Substitutions in an antibody Fv against a tail assembly chaperone

The target is a tail assembly chaperone E/41/14-like protein from Hyphomicrobiales, or possibly one domain of it: MTTVTLSKPISHGDKEITSLTFHEPTVGDLIAGETVGGASKTGQVAATLAAMADIPYPVFKTISARDFIRIDRDTKDLVGNVEQDGTK

The starting binder was this antibody Fv: VH: EVQLVESGGGLVQPGGSLRLSCAASGFTSSFPIISWVRQAPGKGLEWVATILLFMEAIYYLDSVKGRFTISRDSSKNTLYLQMNSLRAEDTAVYYCAPITNLYKLYWGQGTLVTVSS VL: DIQMTQSPSSLSASVGDRVTITCKASQNIGNYVAWYQQKPGKAPKTLIYLGSNLETGVPSRFSGSGSGTDFTLTISSLQPEDFATYFCLQAYYLPLTFGQGTKVEIK

The two are predicted to dock like this:
């Protein structure tokens, strides 16, 4: 699991979310990108990440671009089994 | 209807290399998850590798990691499996197998790889 | 990794027999199981997906049941074309994993 603290909190209903915890994806989480994320690669990646964090994709879409870039980087170790370079 | 055609198999000596290809037709969108699955003669099915097209991540069977490389040419809608340092235990029919949102695999007819001295 | 333990490894049966093949998952995988039929020299063919859904064109004598960890493929009345090898697949987590297969032979 990987927990990322948001530099800019987001809202889910009446709750403020200040961090997201991402689990290792199921096959369903990986498929969610195709079914939910639209035509763009970025939207499809975001839909998968939302599923890995157990939050609705519309809620995940409200994160800042800076936080999205950090999340994409910091969750790379949760997918794949190829050794990656250096500093995560 | 989805059609999958694997190619590039053949006879090779241990330590040799082969490049397998998987050409897909009959569908207009990419599958997010595509696997190579192999079957040694008279044996069961063994998963080899999976590429996650949108996450840009790859999973390999431990015994092939470092020897096999999965890649894609999206301009040709073709998936590749580069196999280096081949061993006798790599002898198998290799299938390219996308997984659908119904959690089932599509299968081609396979391509035979024989690694023999 | 999720192990799929399939049994039996082989069985002998006559035309008309009821055949039952089982797979047990090493953890709860919901209903994310598929069943495949394979004849010698041929690629696997989908019979059942998502535990119990019959693939288009597959005869109704084939059925899948179970959820969680225990899954069953049933052939209600075996036909001559059903002599083949059968595999389960779990599609809940990567890596995808298969049962070792069940060879159904003529008695």
């Amino acid at each position: 699991m990987t927990t990322v603290t948001l530099s800019k909190p987001i809202s889910h209903g009446d709750k403020e979310i200040t961090s997201l915890t991402f689990h290792e994806p199921t096959v369903g989480d990986l498929i969610a990108g195709e079914t939910v994320g639209g035509a763009s690669k970025t939207g499809q990646v975001a839909a998968t990440l939302a599923a890995m964090a157990d939050i609705p994709y519309p809620v995940f879409k409200t994160i800042s671009a800076r936080d999205f870039i950090r999340i994409d980087r910091d969750t790379k170790d949760l997918v794949g089994n190829v050794e990656q370079d250096g500093t995560k | 209807e989805v059609q999958l055609v694997e190619s590039g198999g053949g006879l090779v000596q241990p330590g040799g290399s082969l490049r397998l290809s998987c050409a897909a037709s009959g569908f207009t969108s990419s599958f997010p998850i595509i696997s190579w699955v192999r079957q040694a003669p008279g044996k069961g099915l063994e998963w080899v590798a999976t590429i996650l097209l949108f996450m840009e991540a790859i999973y390999y069977l431990d015994s092939v990691k470092g020897r096999f490389t999965i890649s894609r040419d999206s301009s040709k809608n073709t998936l590749y499996l580069q196999m280096n340092s081949l061993r006798a235990e790599d002898t198998a029919v290799y299938y390219c197998a996308p997984i659908t949102n119904l959690y089932k695999l599509y299968w081609g007819q396979g391509t035979l790889v024989t690694v023999s001295s | 990794d999720i192990q799929m333990t399939q049994s039996p490894s082989s069985l002998s049966a006559s035309v008309g027999d009821r055949v039952t093949i089982t797979c047990k998952a090493s953890q709860n995988i919901g209903n994310y199981v598929a069943w495949y039929q394979q004849k010698p020299g041929k690629a696997p063919k989908t019979l059942i997906y998502l535990g119990s859904n019959l693939e288009t064109g597959v005869p109704s004598r084939f059925s899948g049941s179970g959820s969680g960890t225990d899954f069953t493929l049933t052939i209600s009345s075996l036909q001559p074309e059903d002599f083949a090898t059968y595999f389960c697949l779990q599609a809940y987590y990567l890596p995808l994993t298969f049962g070792q297969g069940t060879k159904v032979e003529i008695k």

The site combined helical residues, including Val27, Leu30, Ile31, Glu34, Lys41, Gln44, Val45 and Thr48, with two stretches of loop, Glu24 to Thr26 and Val79 to Val82. Binder residues are labelled VH or VL and numbered sequentially along each chain; residues without a chain label belong to the target. All structures and binding effects described here were computed, not measured in a laboratory. Each step made one substitution in the best design so far, the incumbent.

Step 1. After VH Phe54→Trp, in CDR-H2, the modelled interface was plausibly more stable. The phenylalanine had rested against Gln44. Tryptophan kept that contact, reached Leu30 and Val45, and hydrogen-bonded to Thr48. Its larger ring system probably suited this spot because it can cover nonpolar surface while offering an NH to a polar neighbour. This design became the incumbent.

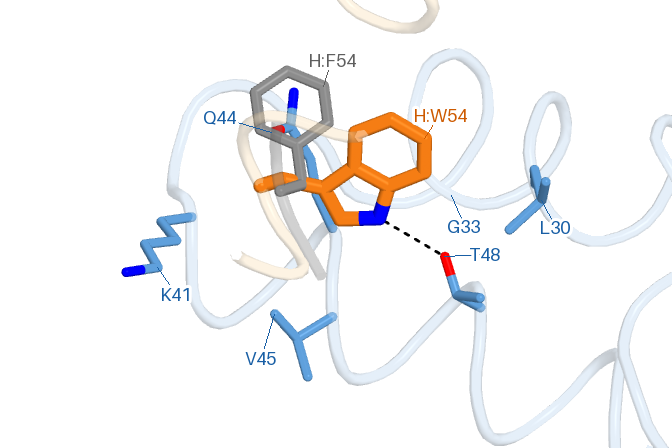
VH Phe54→Trp among Leu30, Gly33, Lys41, Gln44, Val45 and Thr48, with the old side chain gray, the new one orange and target residues blue. The close-ups each come from a single predicted structure, whose polar contacts are dashed; a bond that most other predictions lack is treated as absent in the text.

Step 2. VL Tyr92→Ser, in CDR-L3, was a predicted setback. Serine preserved the backbone-to-backbone hydrogen bond with Val27 but gave up the tyrosine's packing on Thr26, and neighbouring VL Tyr93 lost touch with Pro25. The backbone bond alone was apparently no replacement for a ring lying against the target loop. Tyrosine stayed.

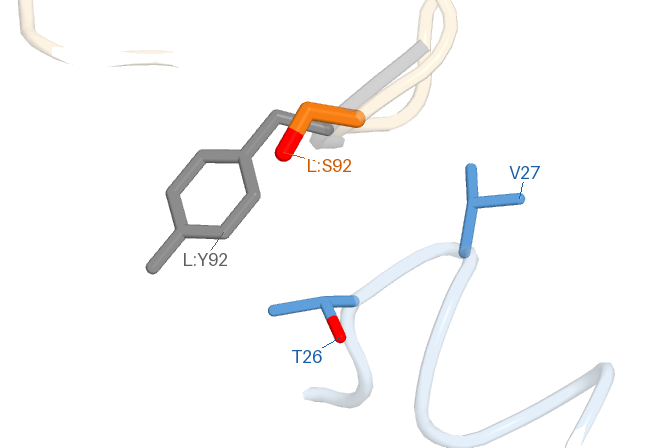
VL Tyr92→Ser beside Thr26 and Val27.

Step 3. With VH Tyr103→Leu, in CDR-H3, predicted binding came out far weaker than for the incumbent. Tyrosine had covered Val27, Gly28 and Ile31, whereas leucine missed Gly28. Glycine leaves a helix backbone exposed, which may favour a flat ring over a branched side chain. Distant contacts shifted too: VH Tyr59 gained a hydrogen bond to the Val79 backbone, but VH Ile58 and VH Tyr60 lost their backbone bonds with Asn81, and VH Tyr60 left Val82. The substitution was dropped.

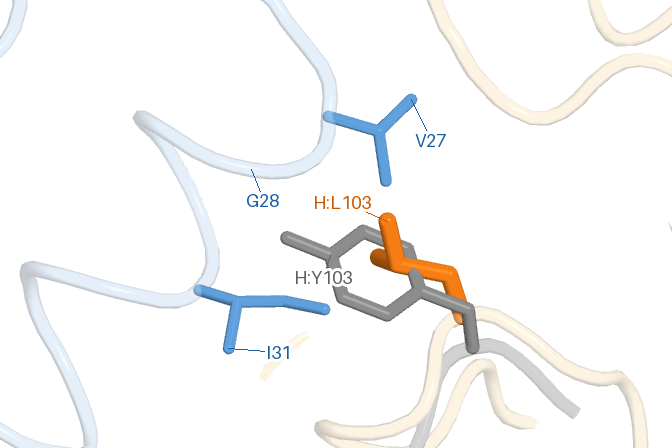
VH Tyr103→Leu against Val27, Gly28 and Ile31.

Step 4. VH Pro32→Asn, in CDR-H1, gave a binder predicted to bind more strongly than the incumbent. Proline had simply leaned on Glu34. Asparagine did so too, while hydrogen-bonding to it through both side chain and backbone. Proline has no hydrogen bond donor, so the gain plausibly came from giving the carboxylate a polar partner. The asparagine was carried forward alongside VH Trp54.

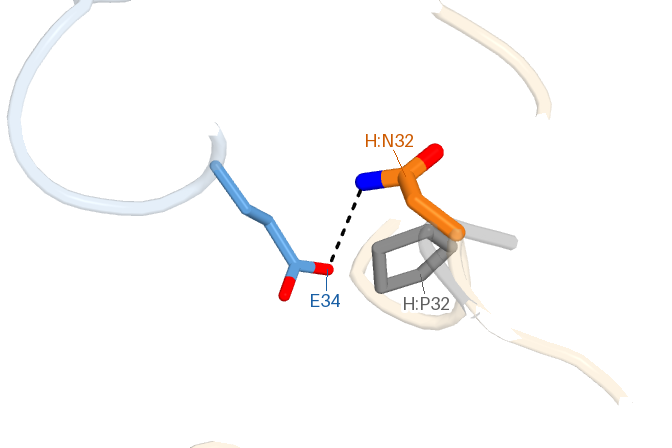
VH Pro32→Asn next to Glu34.

Step 5. Against the incumbent, VH Ala57→Phe, in CDR-H2, likely lost on predicted binding. Alanine had sat against Val79, but the phenyl ring met Lys76 and Glu83 instead. Nearby, VH Tyr59 lost both its contact with Val79 and its hydrogen bond to the Gly80 backbone. The ring was probably too bulky for the alanine's place and disturbed the fit along this loop. Alanine remained.

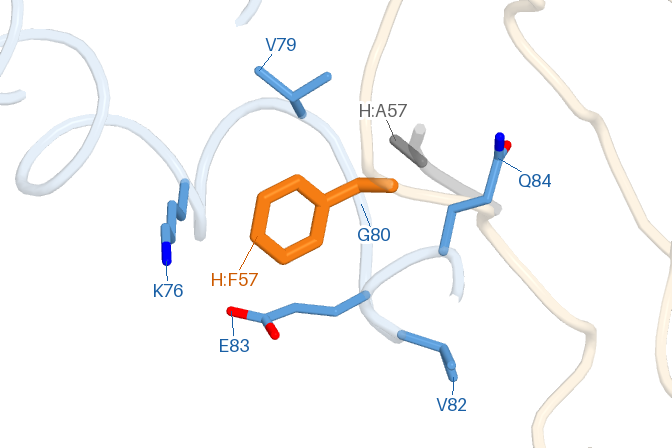
VH Ala57→Phe near Lys76, Val79, Gly80, Val82, Glu83 and Gln84.

Step 6. Modelling suggested that the binder lost affinity upon VH Tyr59→Phe, also in CDR-H2. Tyrosine had packed against Val79 and Gly80 and hydrogen-bonded to the Gly80 backbone. Phenylalanine touched Gly80 and Asn81, with no such bond. Since the two differ only by a hydroxyl, that group seems to have anchored the ring to the loop. Tyrosine was kept.

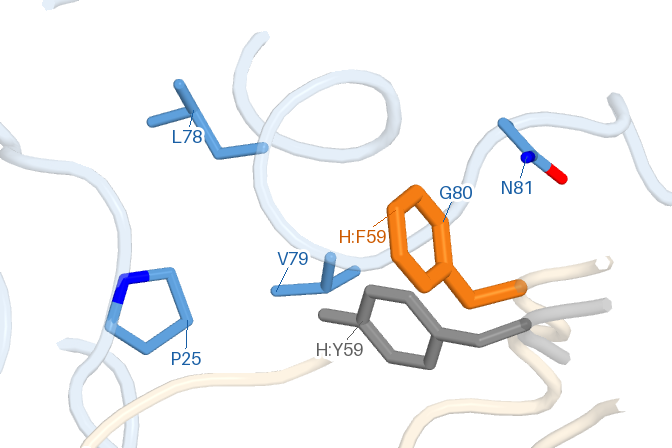
VH Tyr59→Phe with Pro25, Leu78, Val79, Gly80 and Asn81.

Step 7. The computed interface after VH Ile58→Leu, in CDR-H2, was plausibly as stable as before. Leucine lost the isoleucine's contact with Val82 but retained the backbone-to-backbone hydrogen bond with Asn81. The position appeared to work mainly through its main chain. The incumbent stood.

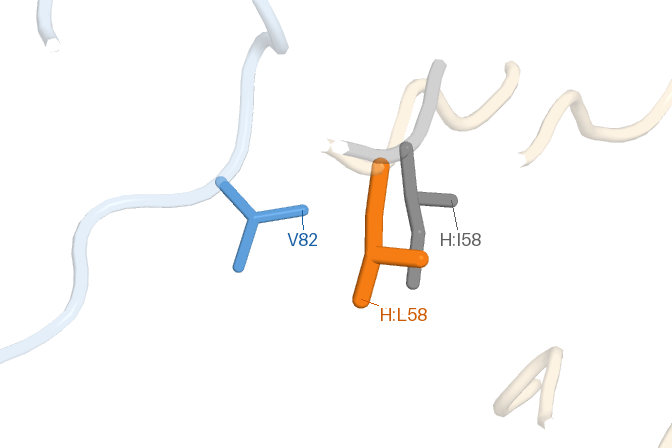
VH Ile58→Leu beside Val82.

Step 8. VL Tyr93→Arg, in CDR-L3, was predicted to be a neutral change. Tyrosine had lain against Pro25 and Thr26. Arginine still touched Thr26 and formed hydrogen bonds to the backbone of Glu24 and Pro25. Its guanidinium group is a good partner for exposed carbonyls, and those bonds may have offset the lost ring packing. It was not adopted.

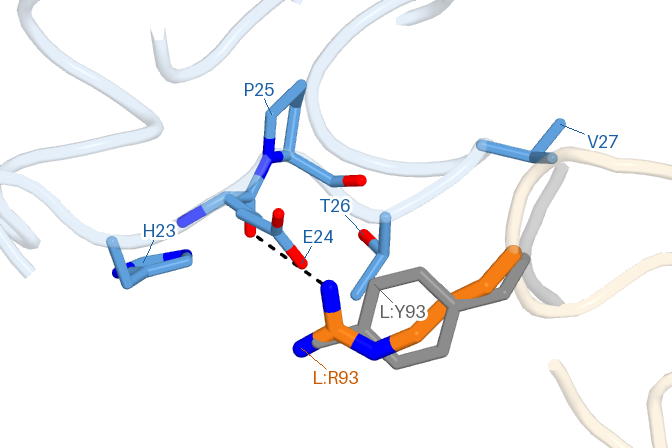
VL Tyr93→Arg along His23, Glu24, Pro25, Thr26 and Val27.

Step 9. With VL Tyr92→Phe, computed binding came out about equal to the incumbent's. Phenylalanine kept the packing on Thr26 and the backbone bond with Val27, although VL Leu94 slipped away from Leu30. Together with the serine result, this suggested that the ring mattered here and the hydroxyl was dispensable. The incumbent was unchanged.

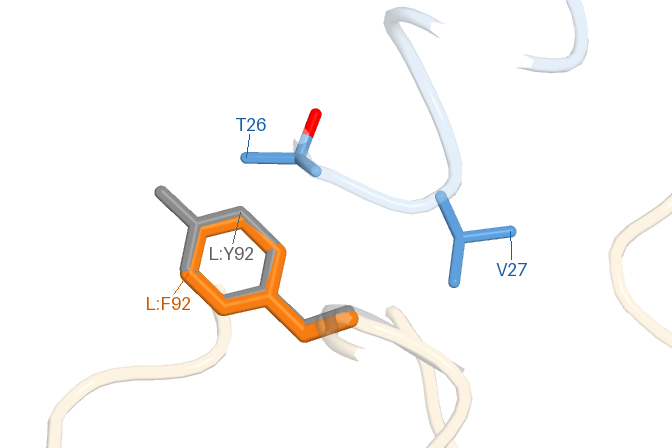
VL Tyr92→Phe beside Thr26 and Val27.

Step 10. The binder carrying VL Tyr93→Phe was predicted to bind as strongly as the incumbent. The new ring covered Pro25 and Thr26, as tyrosine had, and also reached Glu24. This hydroxyl too seemed to contribute little, and the added contact brought no evident benefit. Tyrosine stayed in place.

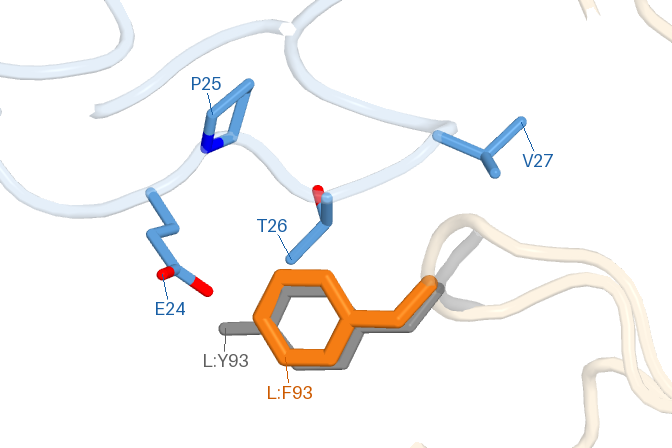
VL Tyr93→Phe along Glu24, Pro25, Thr26 and Val27.

Step 11. Against the incumbent, VL Ala91→Leu, in CDR-L3, likely won on predicted binding. Both residues only grazed Val27, and VL Leu94 lost its contact with Leu30, so the contacts did not explain the gain. A larger side chain might support the loop from within the antibody, but that is conjecture. Leucine joined VH Trp54 and VH Asn32 in the new incumbent.

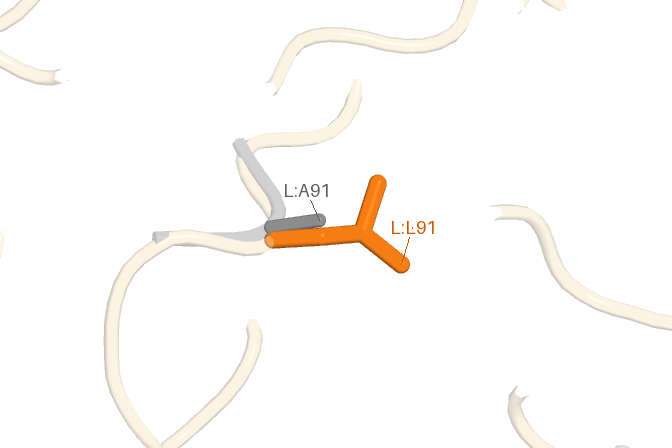
VL Ala91→Leu, with no target residue close enough to be drawn.

Step 12. Modelling suggested that the binder retained its affinity upon VH Asn101→Asp, in CDR-H3. Either side chain made only glancing contact with Ile31 and Thr35, so the added charge probably had little to interact with. VH Trp54 lost a hydrogen bond to the Gln44 backbone at no apparent cost. Asparagine remained.

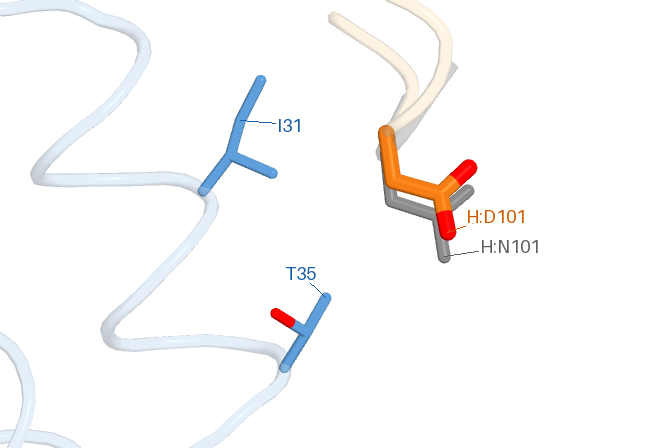
VH Asn101→Asp near Ile31 and Thr35.

Step 13. After VH Ile58→His, the modelled interface was plausibly just as stable. The backbone bond with Asn81 survived again, while VH Tyr59 lost its contact with Val79. That a polar ring served as well as isoleucine or leucine strengthened the case for a main-chain role. Isoleucine was retained.

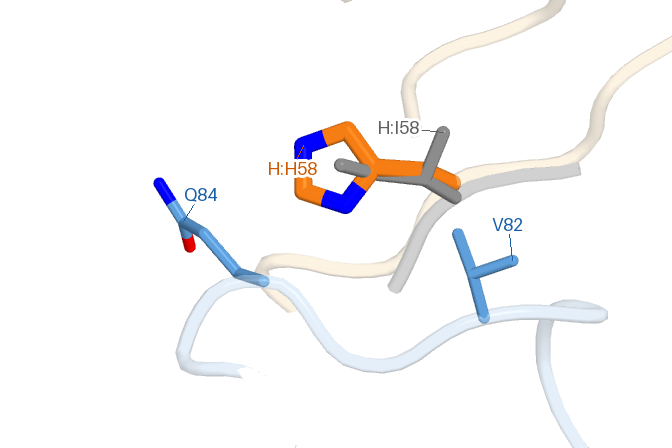
VH Ile58→His near Val82 and Gln84.

Step 14. VL Tyr93→Arg, now in the design containing VL Leu91, was again neutral in the predictions. Arginine traded packing on Pro25 for hydrogen bonds to the Glu24 and Pro25 backbone, and stayed against Thr26. This time VL Leu94 also lost contact with Val27. The exchange appeared even in both backgrounds, and the incumbent held.

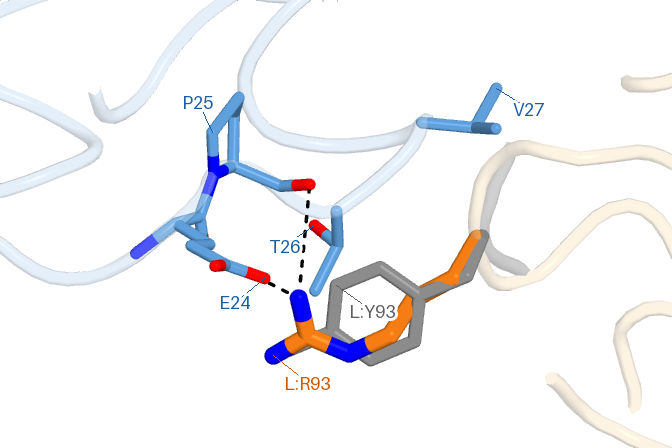
VL Tyr93→Arg along Glu24, Pro25, Thr26 and Val27.

Step 15. With VH Phe31→Arg, in CDR-H1, predicted binding was about level with the incumbent's. Phenylalanine had made no lasting target contact. Arginine hydrogen-bonded to Glu34 through its backbone, and VH Asn32 regained its own backbone bond to that residue, which had lapsed since step 4. No salt bridge appeared, and the extra bonds gave no clear advantage. The substitution was set aside.

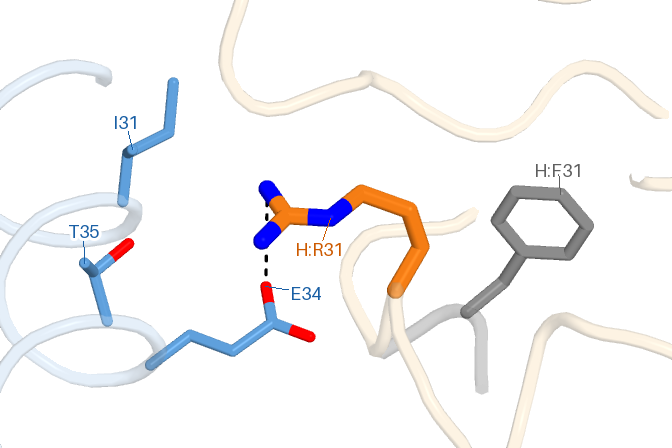
VH Phe31→Arg near Ile31, Glu34 and Thr35.

Step 16. VH Asn32→Ser produced a binder expected to bind as strongly as the incumbent. Like asparagine, serine both touched Glu34 and hydrogen-bonded to it. The position therefore seemed to call for a small hydrogen bond donor, whether amide or hydroxyl. Asparagine was kept.

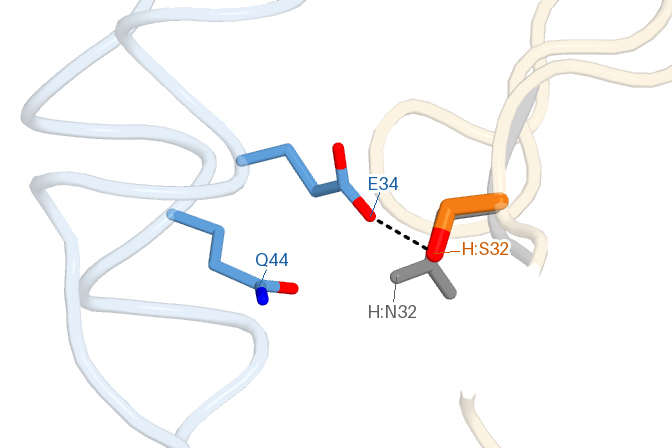
VH Asn32→Ser with Glu34 and Gln44.

The best design overall carried VH Phe54→Trp, VH Pro32→Asn and VL Ala91→Leu. It was predicted to bind far better than the starting Fv, with a confidently modelled interface: VH: EVQLVESGGGLVQPGGSLRLSCAASGFTSSFNIISWVRQAPGKGLEWVATILLWMEAIYYLDSVKGRFTISRDSSKNTLYLQMNSLRAEDTAVYYCAPITNLYKLYWGQGTLVTVSS VL: DIQMTQSPSSLSASVGDRVTITCKASQNIGNYVAWYQQKPGKAPKTLIYLGSNLETGVPSRFSGSGSGTDFTLTISSLQPEDFATYFCLQLYYLPLTFGQGTKVEIK

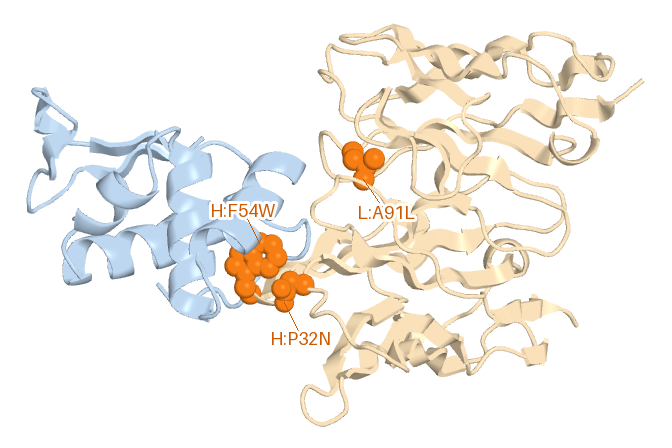
The final complex, with the target pale blue, the binder pale orange and side chains that differ from the start shown as orange spheres.

On the target's helices, the predictions favour tryptophan at VH 54, spanning Leu30, Gln44 and Val45 and bonding to Thr48, and tyrosine at VH 103, over Gly28 and Ile31. Glu34 is best matched by a small donor at VH 32, either asparagine or serine. Nonpolar packing by VH Ile33, VH Leu52 and VH Met55, and the salt bridge from VH Glu56 to Lys41, were present in both the starting and final models but were never varied.

Along the loop from Val79 to Val82, the predictions favour a small residue at VH 57, tyrosine with its hydroxyl at VH 59, and intact backbone bonds to Asn81, with latitude in the side chain at VH 58. Near Thr26 they favour an aromatic ring at VL 92, accept tyrosine, phenylalanine or arginine at VL 93, and prefer leucine to alanine at VL 91 for reasons that remain unclear. They argue against proline at VH 32, a bulky ring at VH 57, removing the hydroxyl at VH 59, shrinking VL 92 to serine and, most strongly, replacing the ring at VH 103 with leucine.